User: My target is a plasmid stabilization system protein from Aquisphaera giovannonii: MSVSRRSPAYQIDGRVSIALDALDERQRRAVGAMIANRDRFLESTSDPSRIRKISRTRPLYALEAPDGLRVIYSHVGDEIVVMDLMHQATLDQFRRKTSLPNDRRVKGEEIHQEVS

My starting antibody Fv is: VH: EVQLQESGPSLVKPSQTLSLTCSVTGDSVSSNNWSWIRKFPGNKLEYMGYIRYDGDTNYHPSLKSRISITRDTSKNQYYLQLNSVTTEDTATYYCARSGLDYWGQGTSVTVSS VL: DIVLTQSPATLSVTPGDSVSLSCRASQSTLLRMHWYQQKSHESPRLLIKYTSKLASGIPSRFSGSGSGTDFTLSINSVETEDFGMYFCQQAHPLTVTFGGGTKLEIK

The predicted pose of the binder on its target:
């Protein structure tokens, strides 16, 4: 009989726990149910129309959650790491900034941010 | 219970546009994401694409130049248009909720002169 | 796109036999492998979700397993109602593709 000593295949970063604590009770329960364990997470990510790849080169994804929330995770092989929780607007800002700083001539194409 | 029903012509001539309707009950087209799938003679399944609750679409790359998926939220319906059909588009067409947990009964479409 | 190759194309068995159907992916599916049954003149029916979870209402003689690129649908003691087509389907990272199917038929 052999015993596998593989590391846990499902991890939730502490940033997610902190972000969950900042939500109202209804939101916390909804998101918490989606990421509660590996089986729940696999079920929550089974519809590709609710998932967006957020990096061209890294295996980073955003899962749609209620109220404009997005669950940021990585999935490589059998290893899943739930990395962050943020609103769609915040994610959109990060994606714009990460696509801006390269050799592209962004200054000639000014980016207008709408500030609330 | 969520129910989907396809409707449209069963026969379309080559070079014409195939237009199908999916009528949804038990759920709202504006609250979920909705797909079209087809099954060719010989049992090959092809996922054609989806429309999201916010109207954004995603299409299979091989169909991208000729497919359009649209919706009418007031009628609780969504639609498939496939342009410039050939006999190779002969198939049974299914609408489905994008998690593929609820499917219509399918509608057989033949493309023939 | 991820290509799914199902084998065998046809599997002829006698009721009561136990069988395994294979689905091989051209690259990792990230464990989002699903299995459908389609009998003649019916819509596909979901059997197994995300590799190994039995869908609601599906008999326990069906089971799924696998990881990486190699996935298996198992039927313990095939019943006459089980004959038909079986499709694997992957839904991650962002595409939906189906395997070519395995026909399970009576020997």
């Amino acid at each position: 009989m052999s015993v596998s000593r593989r590391s846990p295949a499902y991890q939730i970063d502490g940033r997610v726990s902190i972000a969950l604590d900042a939500l109202d009770e209804r939101q916390r329960r909804a998101v918490g149910a989606m990421i509660a364990n590996r089986d729940r997470f696999l079920e929550s990510t089974s519809d590709p129309s609710r998932i967006r790849k957020i990096s061209r080169t890294r295996p980073l994804y955003a899962l749609e959650a209620p109220d404009g929330l997005r669950v940021i995770y990585s999935h490589v092989g059998d290893e899943i790491v739930v990395m962050d929780l943020m609103h769609q607007a915040t994610l959109d800002q990060f994606r714009r900034k990460t696509s801006l700083p390269n050799d592209r001539r962004v200054k000639g194409e000014e980016i207008h941010q709408e500030v609330s | 219970e969520v129910q989907l029903q396809e409707s449209g012509p069963s026969l379309v001539k080559p070079s014409q546009t195939l237009s199908l309707t999916c009528s949804v009950t038990g759920d709202s087209v504006s609250s979920n994401n909705w797909s079209w799938i087809r099954k060719f003679p010989g049992n090959k399944l092809e996922y054609m694409g989806y429309i999201r609750y916010d109207g954004d679409t995603n299409y299979h790359p091989s169909l991208k130049s000729r497919i359009s998926i649209t919706r009418d939220t007031s009628k609780n319906q969504y639609y498939l248009q496939l342009n410039s059909v050939t006999t190779e588009d002969t198939a049974t067409y299914y609408c489905a909720r994008s998690g593929l947990d609820y499917w219509g009964q399918g509608t057989s479409v033949t493309v023939s002169s | 796109d991820i290509v799914l190759t199902q084998s065998p194309a046809t599997l002829s068995v006698t009721p009561g036999d136990s069988v395994s159907l294979s689905c091989r992916a051209s690259q990792s599916t990230l464990l989002r492998m699903h299995w459908y049954q389609q009998k003649s003149h019916e819509s596909p029916r979901l059997l197994i979700k995300y590799t190994s979870k039995l869908a609601s209402g599906i008999p326990s003689r069906f089971s799924g397993s696998g990881s990486g690129t190699d996935f298996t649908l198992s039927i313990n003691s095939v019943e006459t109602e089980d004959f038909g087509m079986y499709f694997c389907q992957q839904a991650h990272p962002l595409t939906v593709t189906f395997g070519g199917g395995t026909k399970l038929e009576i020997k």

How does it sit?

Reply: Structures and binding effects alike are computed here, not measured. Numbering is sequential along each chain.

Heavy N32, N33 and Y50 gather around target S49 and R50, while heavy R52 and Y53 engage target E64. The light loops cover target L42, P48, Y61 and H75, and light K49 and K53 form salt bridges with target E43.

User: How should heavy Y50H/light A91F rank against the start?

Reply: Far below it in predicted binding. Heavy Y50 originally rests against target S49, and light A91 against target P48. The mutant cannot be placed reliably, and neither replacement can be blamed alone.

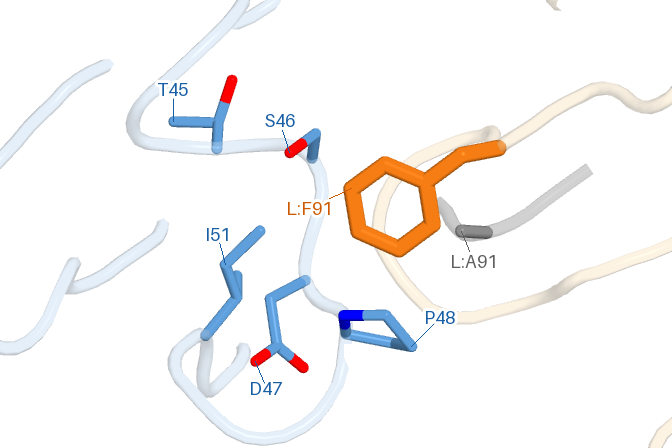
Light A91F near target P48, with the old side chain gray, the new one orange and target residues blue. The close-ups each come from a single predicted structure, whose polar contacts are dashed; a bond that most other predictions lack is treated as absent in the text.

User: Should I prioritize heavy N33L?

Reply: No, predicted binding falls sharply. The asparagine hydrogen-bonds to target S49, including its backbone. Leucine's side chain cannot, which may explain why no dependable pose emerges.

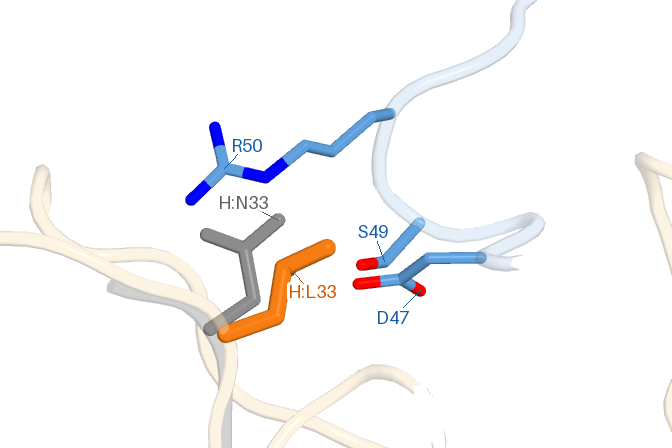
Heavy N33L, overlaid on the earlier pose, near target D47, S49 and R50.

User: What happens to binding with light R32I?

Reply: It is predicted to improve, making this the parent sequence. Arginine's hydrogen bonds to target T45 and H75 give way to isoleucine packing against target L42. The pose shifts: light L30 reaches target D78, light L31 leaves L42, and light K49 loses its salt bridge. A nonpolar neighbor may suit L42 better.

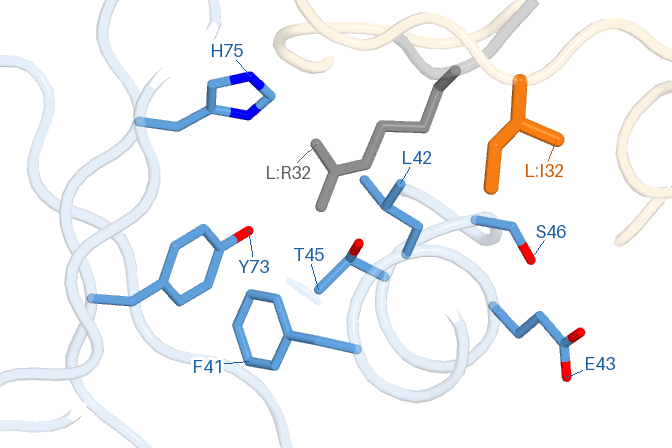
Light R32I near target L42, T45 and H75.

User: Where does heavy R52K/light L94F rank?

Reply: Far below the parent sequence, by prediction, with no trustworthy pose. Heavy R52 normally bonds to target E64 and the S49 backbone, while light L94 nestles among target P48, I51, K53 and Y61. Lysine's shorter reach or phenylalanine's bulk could be responsible.

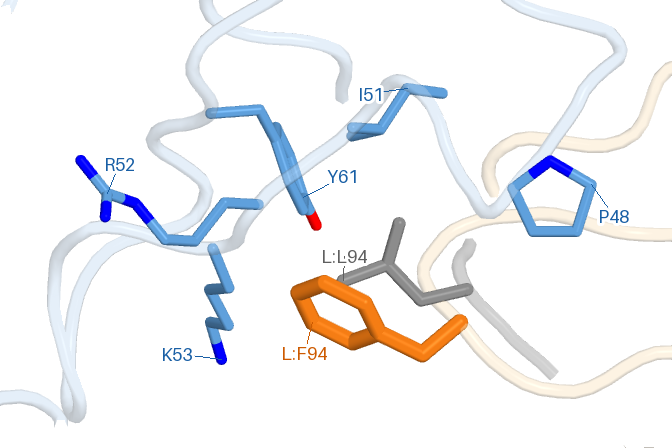
Light L94F near target P48, I51, K53 and Y61.

User: Is light Y50Q worth prioritizing?

Reply: No, expected binding falls. Tyrosine lies against target E43 and S46. In a shifted pose, glutamine keeps E43 and hydrogen-bonds to the target D39 backbone, but loses S46. The new bond apparently cannot replace the ring's broad packing.

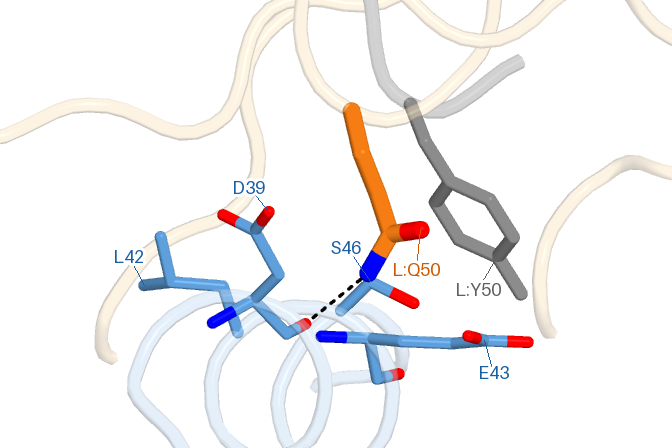
Light Y50Q near target D39, E43 and S46.

User: What does light T95Q do to binding?

Reply: Modelled binding improves, and the replacement joins the parent sequence. Neither residue touches the target consistently, and light P93 loses contact with target Y61, so the contacts do not explain the gain.

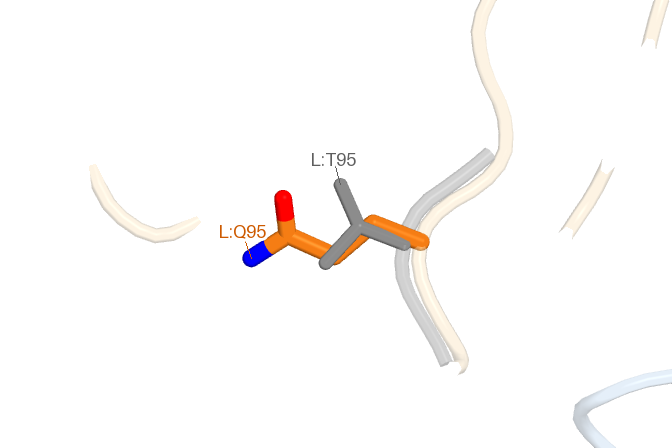
Light T95Q, with no target residue close enough to draw.

User: How does heavy S98L/light L30I rank?

Reply: Far lower in predicted binding. In the parent sequence, heavy S98 hydrogen-bonds to target D47 and S49, and light L30 fits among target R38, L42, D78 and I80. The mutant has no reliable pose; either the lost hydroxyl or the altered branching might matter.

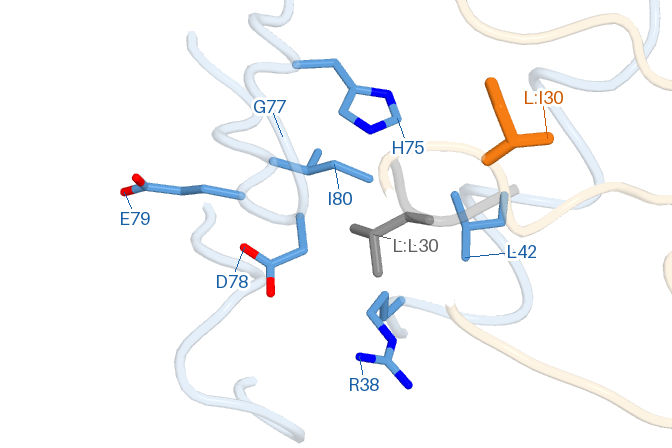
Light L30I, overlaid on the earlier pose, near target R38, L42, D78 and I80.

User: Should heavy Y50M be a priority?

Reply: No, computed binding drops steeply. Methionine keeps tyrosine's contact with target S49 and adds P48, but the pose moves. Heavy R52 gains backbone bonds while losing its salt bridge to target E64, and heavy N33 and S98 lose bonds to the target S49 backbone and D47, respectively. Tyrosine may hold this polar network in register.

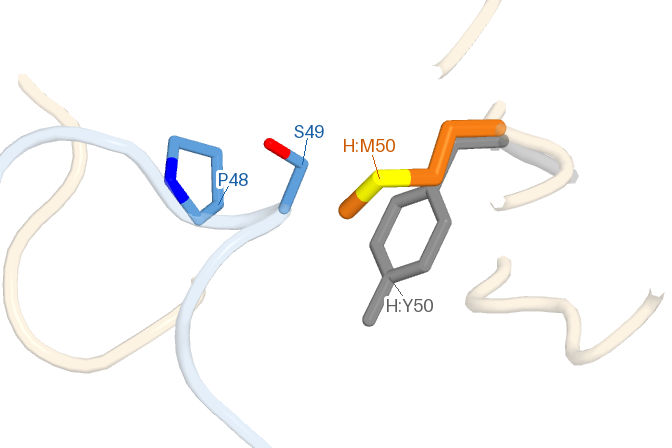
Heavy Y50M near target P48 and S49, with the old binder overlaid on the new pose.

User: What happens with heavy S98K?

Reply: Predicted binding deteriorates greatly, and no convincing pose remains. Lysine could in principle pair with target D47, but it is probably too long for the spot where serine bonds to D47 and S49.

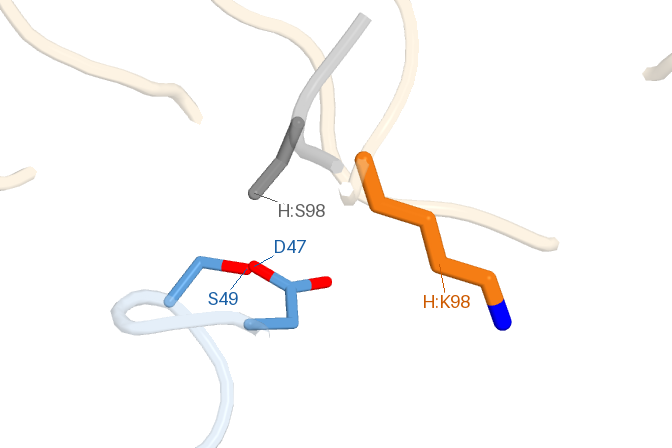
Heavy S98K near target D47 and S49.

User: Where should heavy R52Y rank?

Reply: Far below the parent sequence, as modelled. Tyrosine bonds to the target I51 backbone and touches the target's own R52, but forfeits the E64 salt bridge. The shifted pose gives heavy D54 and D56 salt bridges while costing heavy N33, Y53 and S98 hydrogen bonds. Arginine seems to anchor the original arrangement.

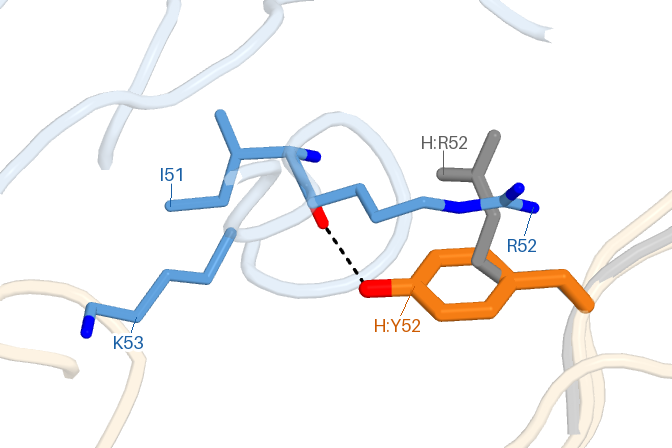
Heavy R52Y near target I51, R52 and K53, with the old binder overlaid on the new pose.

User: Should I prioritize heavy G99N?

Reply: Yes, predicted binding rises, and this becomes the parent sequence. Both residues only graze target D47, leaving the gain unexplained.

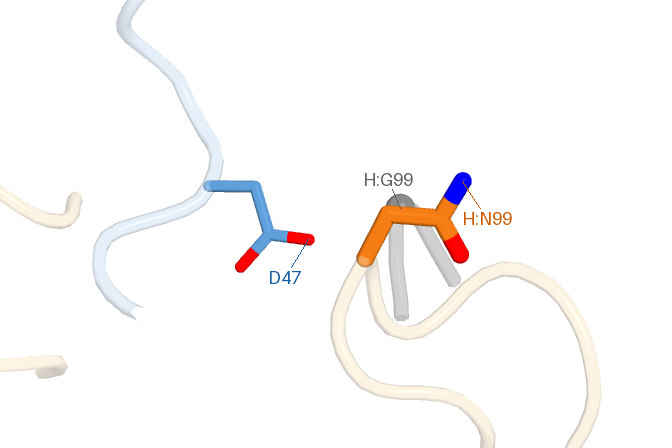
Heavy G99N near target D47.

User: What happens with heavy Y59T/light Y50Q?

Reply: Binding is expected to deteriorate. The pose shifts, and heavy position 59 has no lasting contact before or after. Light Q50 keeps target E43 but again loses S46, consistent with its earlier decline alone.

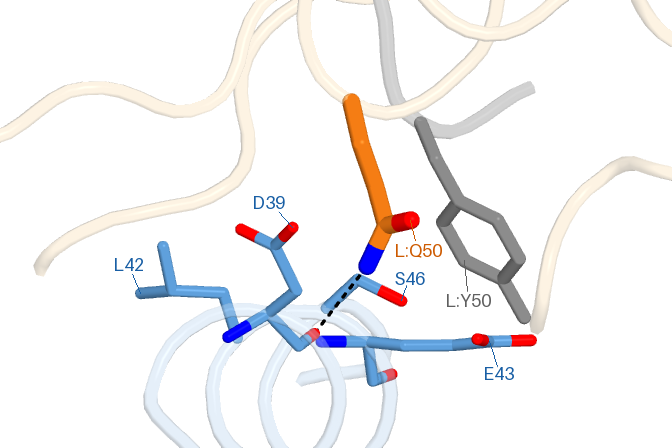
Light Y50Q near target L42, E43 and S46.

User: How does heavy Y59T/light T29S rank?

Reply: About level in predicted binding, so the parent sequence stays. Heavy T59 reaches target E110 in a shifted pose. Light position 29 keeps its hydrogen bond to target H75, plausibly because that bond uses the binder's backbone.

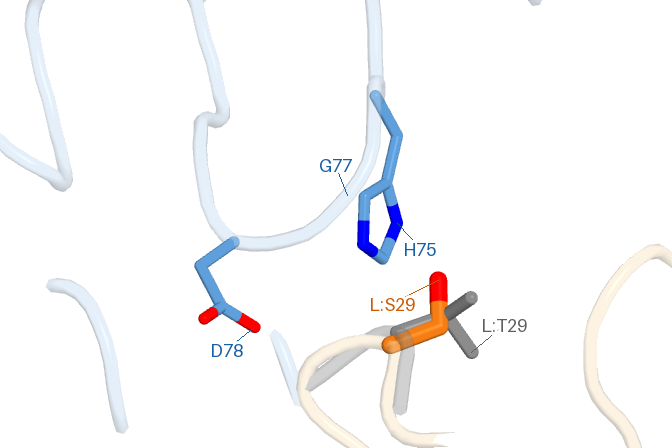
Light T29S near target H75, G77 and D78.

User: Is heavy N58G/Y59T one to prioritize?

Reply: Yes, computed binding rises, and both replacements enter the parent sequence. Heavy N58 only brushes target R105; after a pose shift, G58 skims target I111 to Q113, and heavy T59 bonds backbone to backbone with target H112. Heavy Y50 gains a bond to target Q113, light P93 regains target Y61, and light A91 leaves target P48. Smaller side chains may let the target's end strand approach, though neither replacement is tested alone.

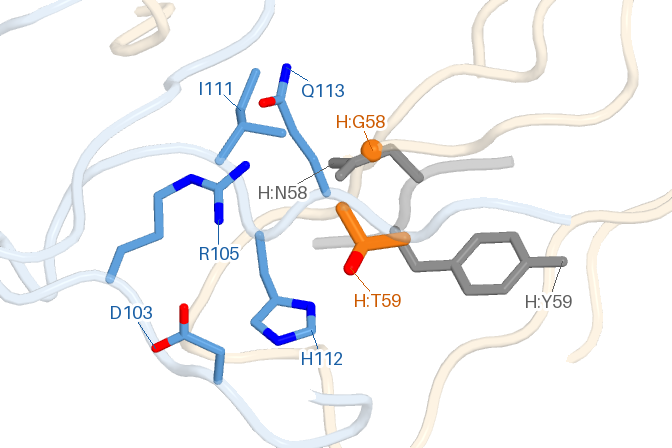
Heavy N58G/Y59T near target R105, I111, H112 and Q113.

User: What does light P93Q do?

Reply: Predicted binding stays about level, and the parent sequence is unchanged. Proline rests against target Y61 and H75; glutamine hydrogen-bonds to Y61 and the H75 backbone. Further bonds to target E109 and G77 appear elsewhere, perhaps merely repaying the cost of taking polar groups out of water.

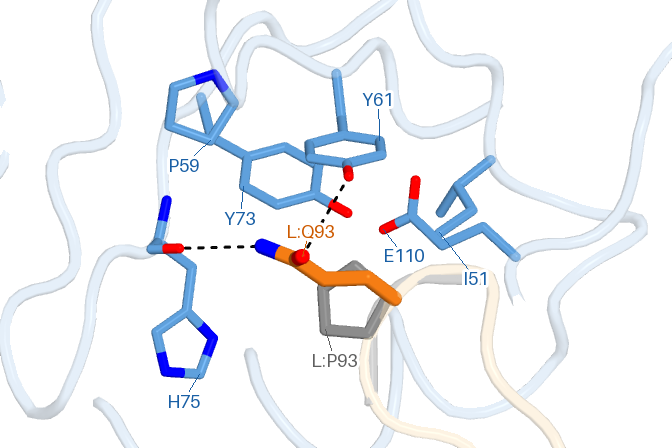
Light P93Q near target Y61 and H75.

User: How should heavy Y53D rank?

Reply: Below the parent sequence in expected binding. Tyrosine both touches and hydrogen-bonds to target E64, whereas aspartate puts a like charge beside it. Heavy N32 also loses its bond to target R50. These costs probably outweigh a new salt bridge between heavy D56 and target R52.

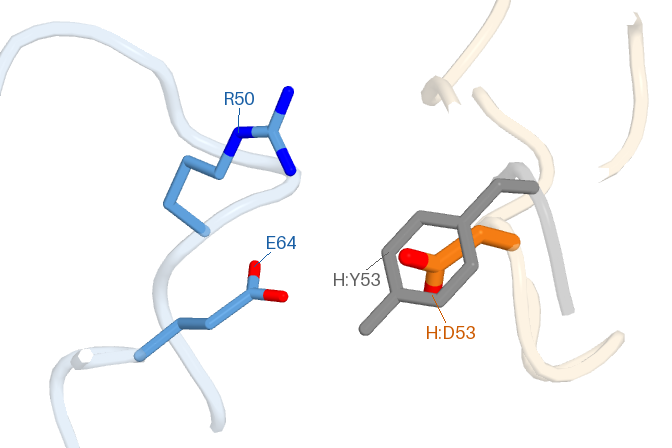
Heavy Y53D near target R50 and E64.

User: Should I prioritize heavy Y53W?

Reply: No, predicted binding falls. Tryptophan preserves the packing and hydrogen bond with target E64, although light P93 loses target H75. The contacts explain little here; tyrosine's shape may simply fit better.

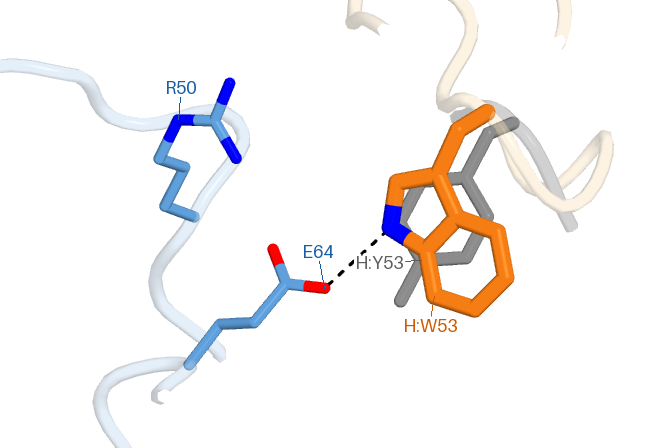
Heavy Y53W near target R50 and E64.

User: Which design comes out best overall?

Reply: The one carrying heavy N58G/Y59T/G99N and light R32I/T95Q. It is predicted to bind far better than the start, with a confidently modelled interface.

Its sequence is: VH: EVQLQESGPSLVKPSQTLSLTCSVTGDSVSSNNWSWIRKFPGNKLEYMGYIRYDGDTGTHPSLKSRISITRDTSKNQYYLQLNSVTTEDTATYYCARSNLDYWGQGTSVTVSS VL: DIVLTQSPATLSVTPGDSVSLSCRASQSTLLIMHWYQQKSHESPRLLIKYTSKLASGIPSRFSGSGSGTDFTLSINSVETEDFGMYFCQQAHPLQVTFGGGTKLEIK

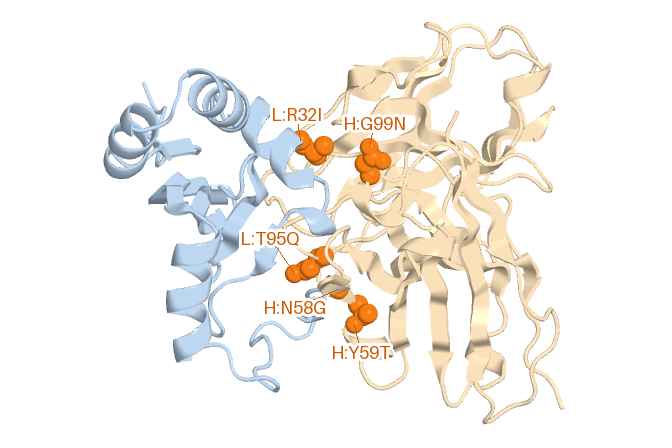
The final complex, with the target pale blue, the binder pale orange and side chains that differ from the start as orange spheres.

User: What does this target want from a binder?

Reply: The predictions favor a precise polar network around target D47, S49 and E64: small hydrogen-bonding side chains at heavy 33 and 98, arginine at heavy 52, and tyrosines at heavy 50 and 53. On the light chain, they favor nonpolar I32 against target L42 and the Y50 ring against target E43 and S46. Light L30 and L94 pack broadly, though neither is tested alone. Small residues at heavy 58 and 59, taken together, appear to allow backbone pairing with the target strand around H112.

They disfavor bulk at heavy 98, a nonpolar side chain at heavy 33, negative charge beside target E64, and giving up those tyrosines or heavy R52, even when new hydrogen bonds form in exchange.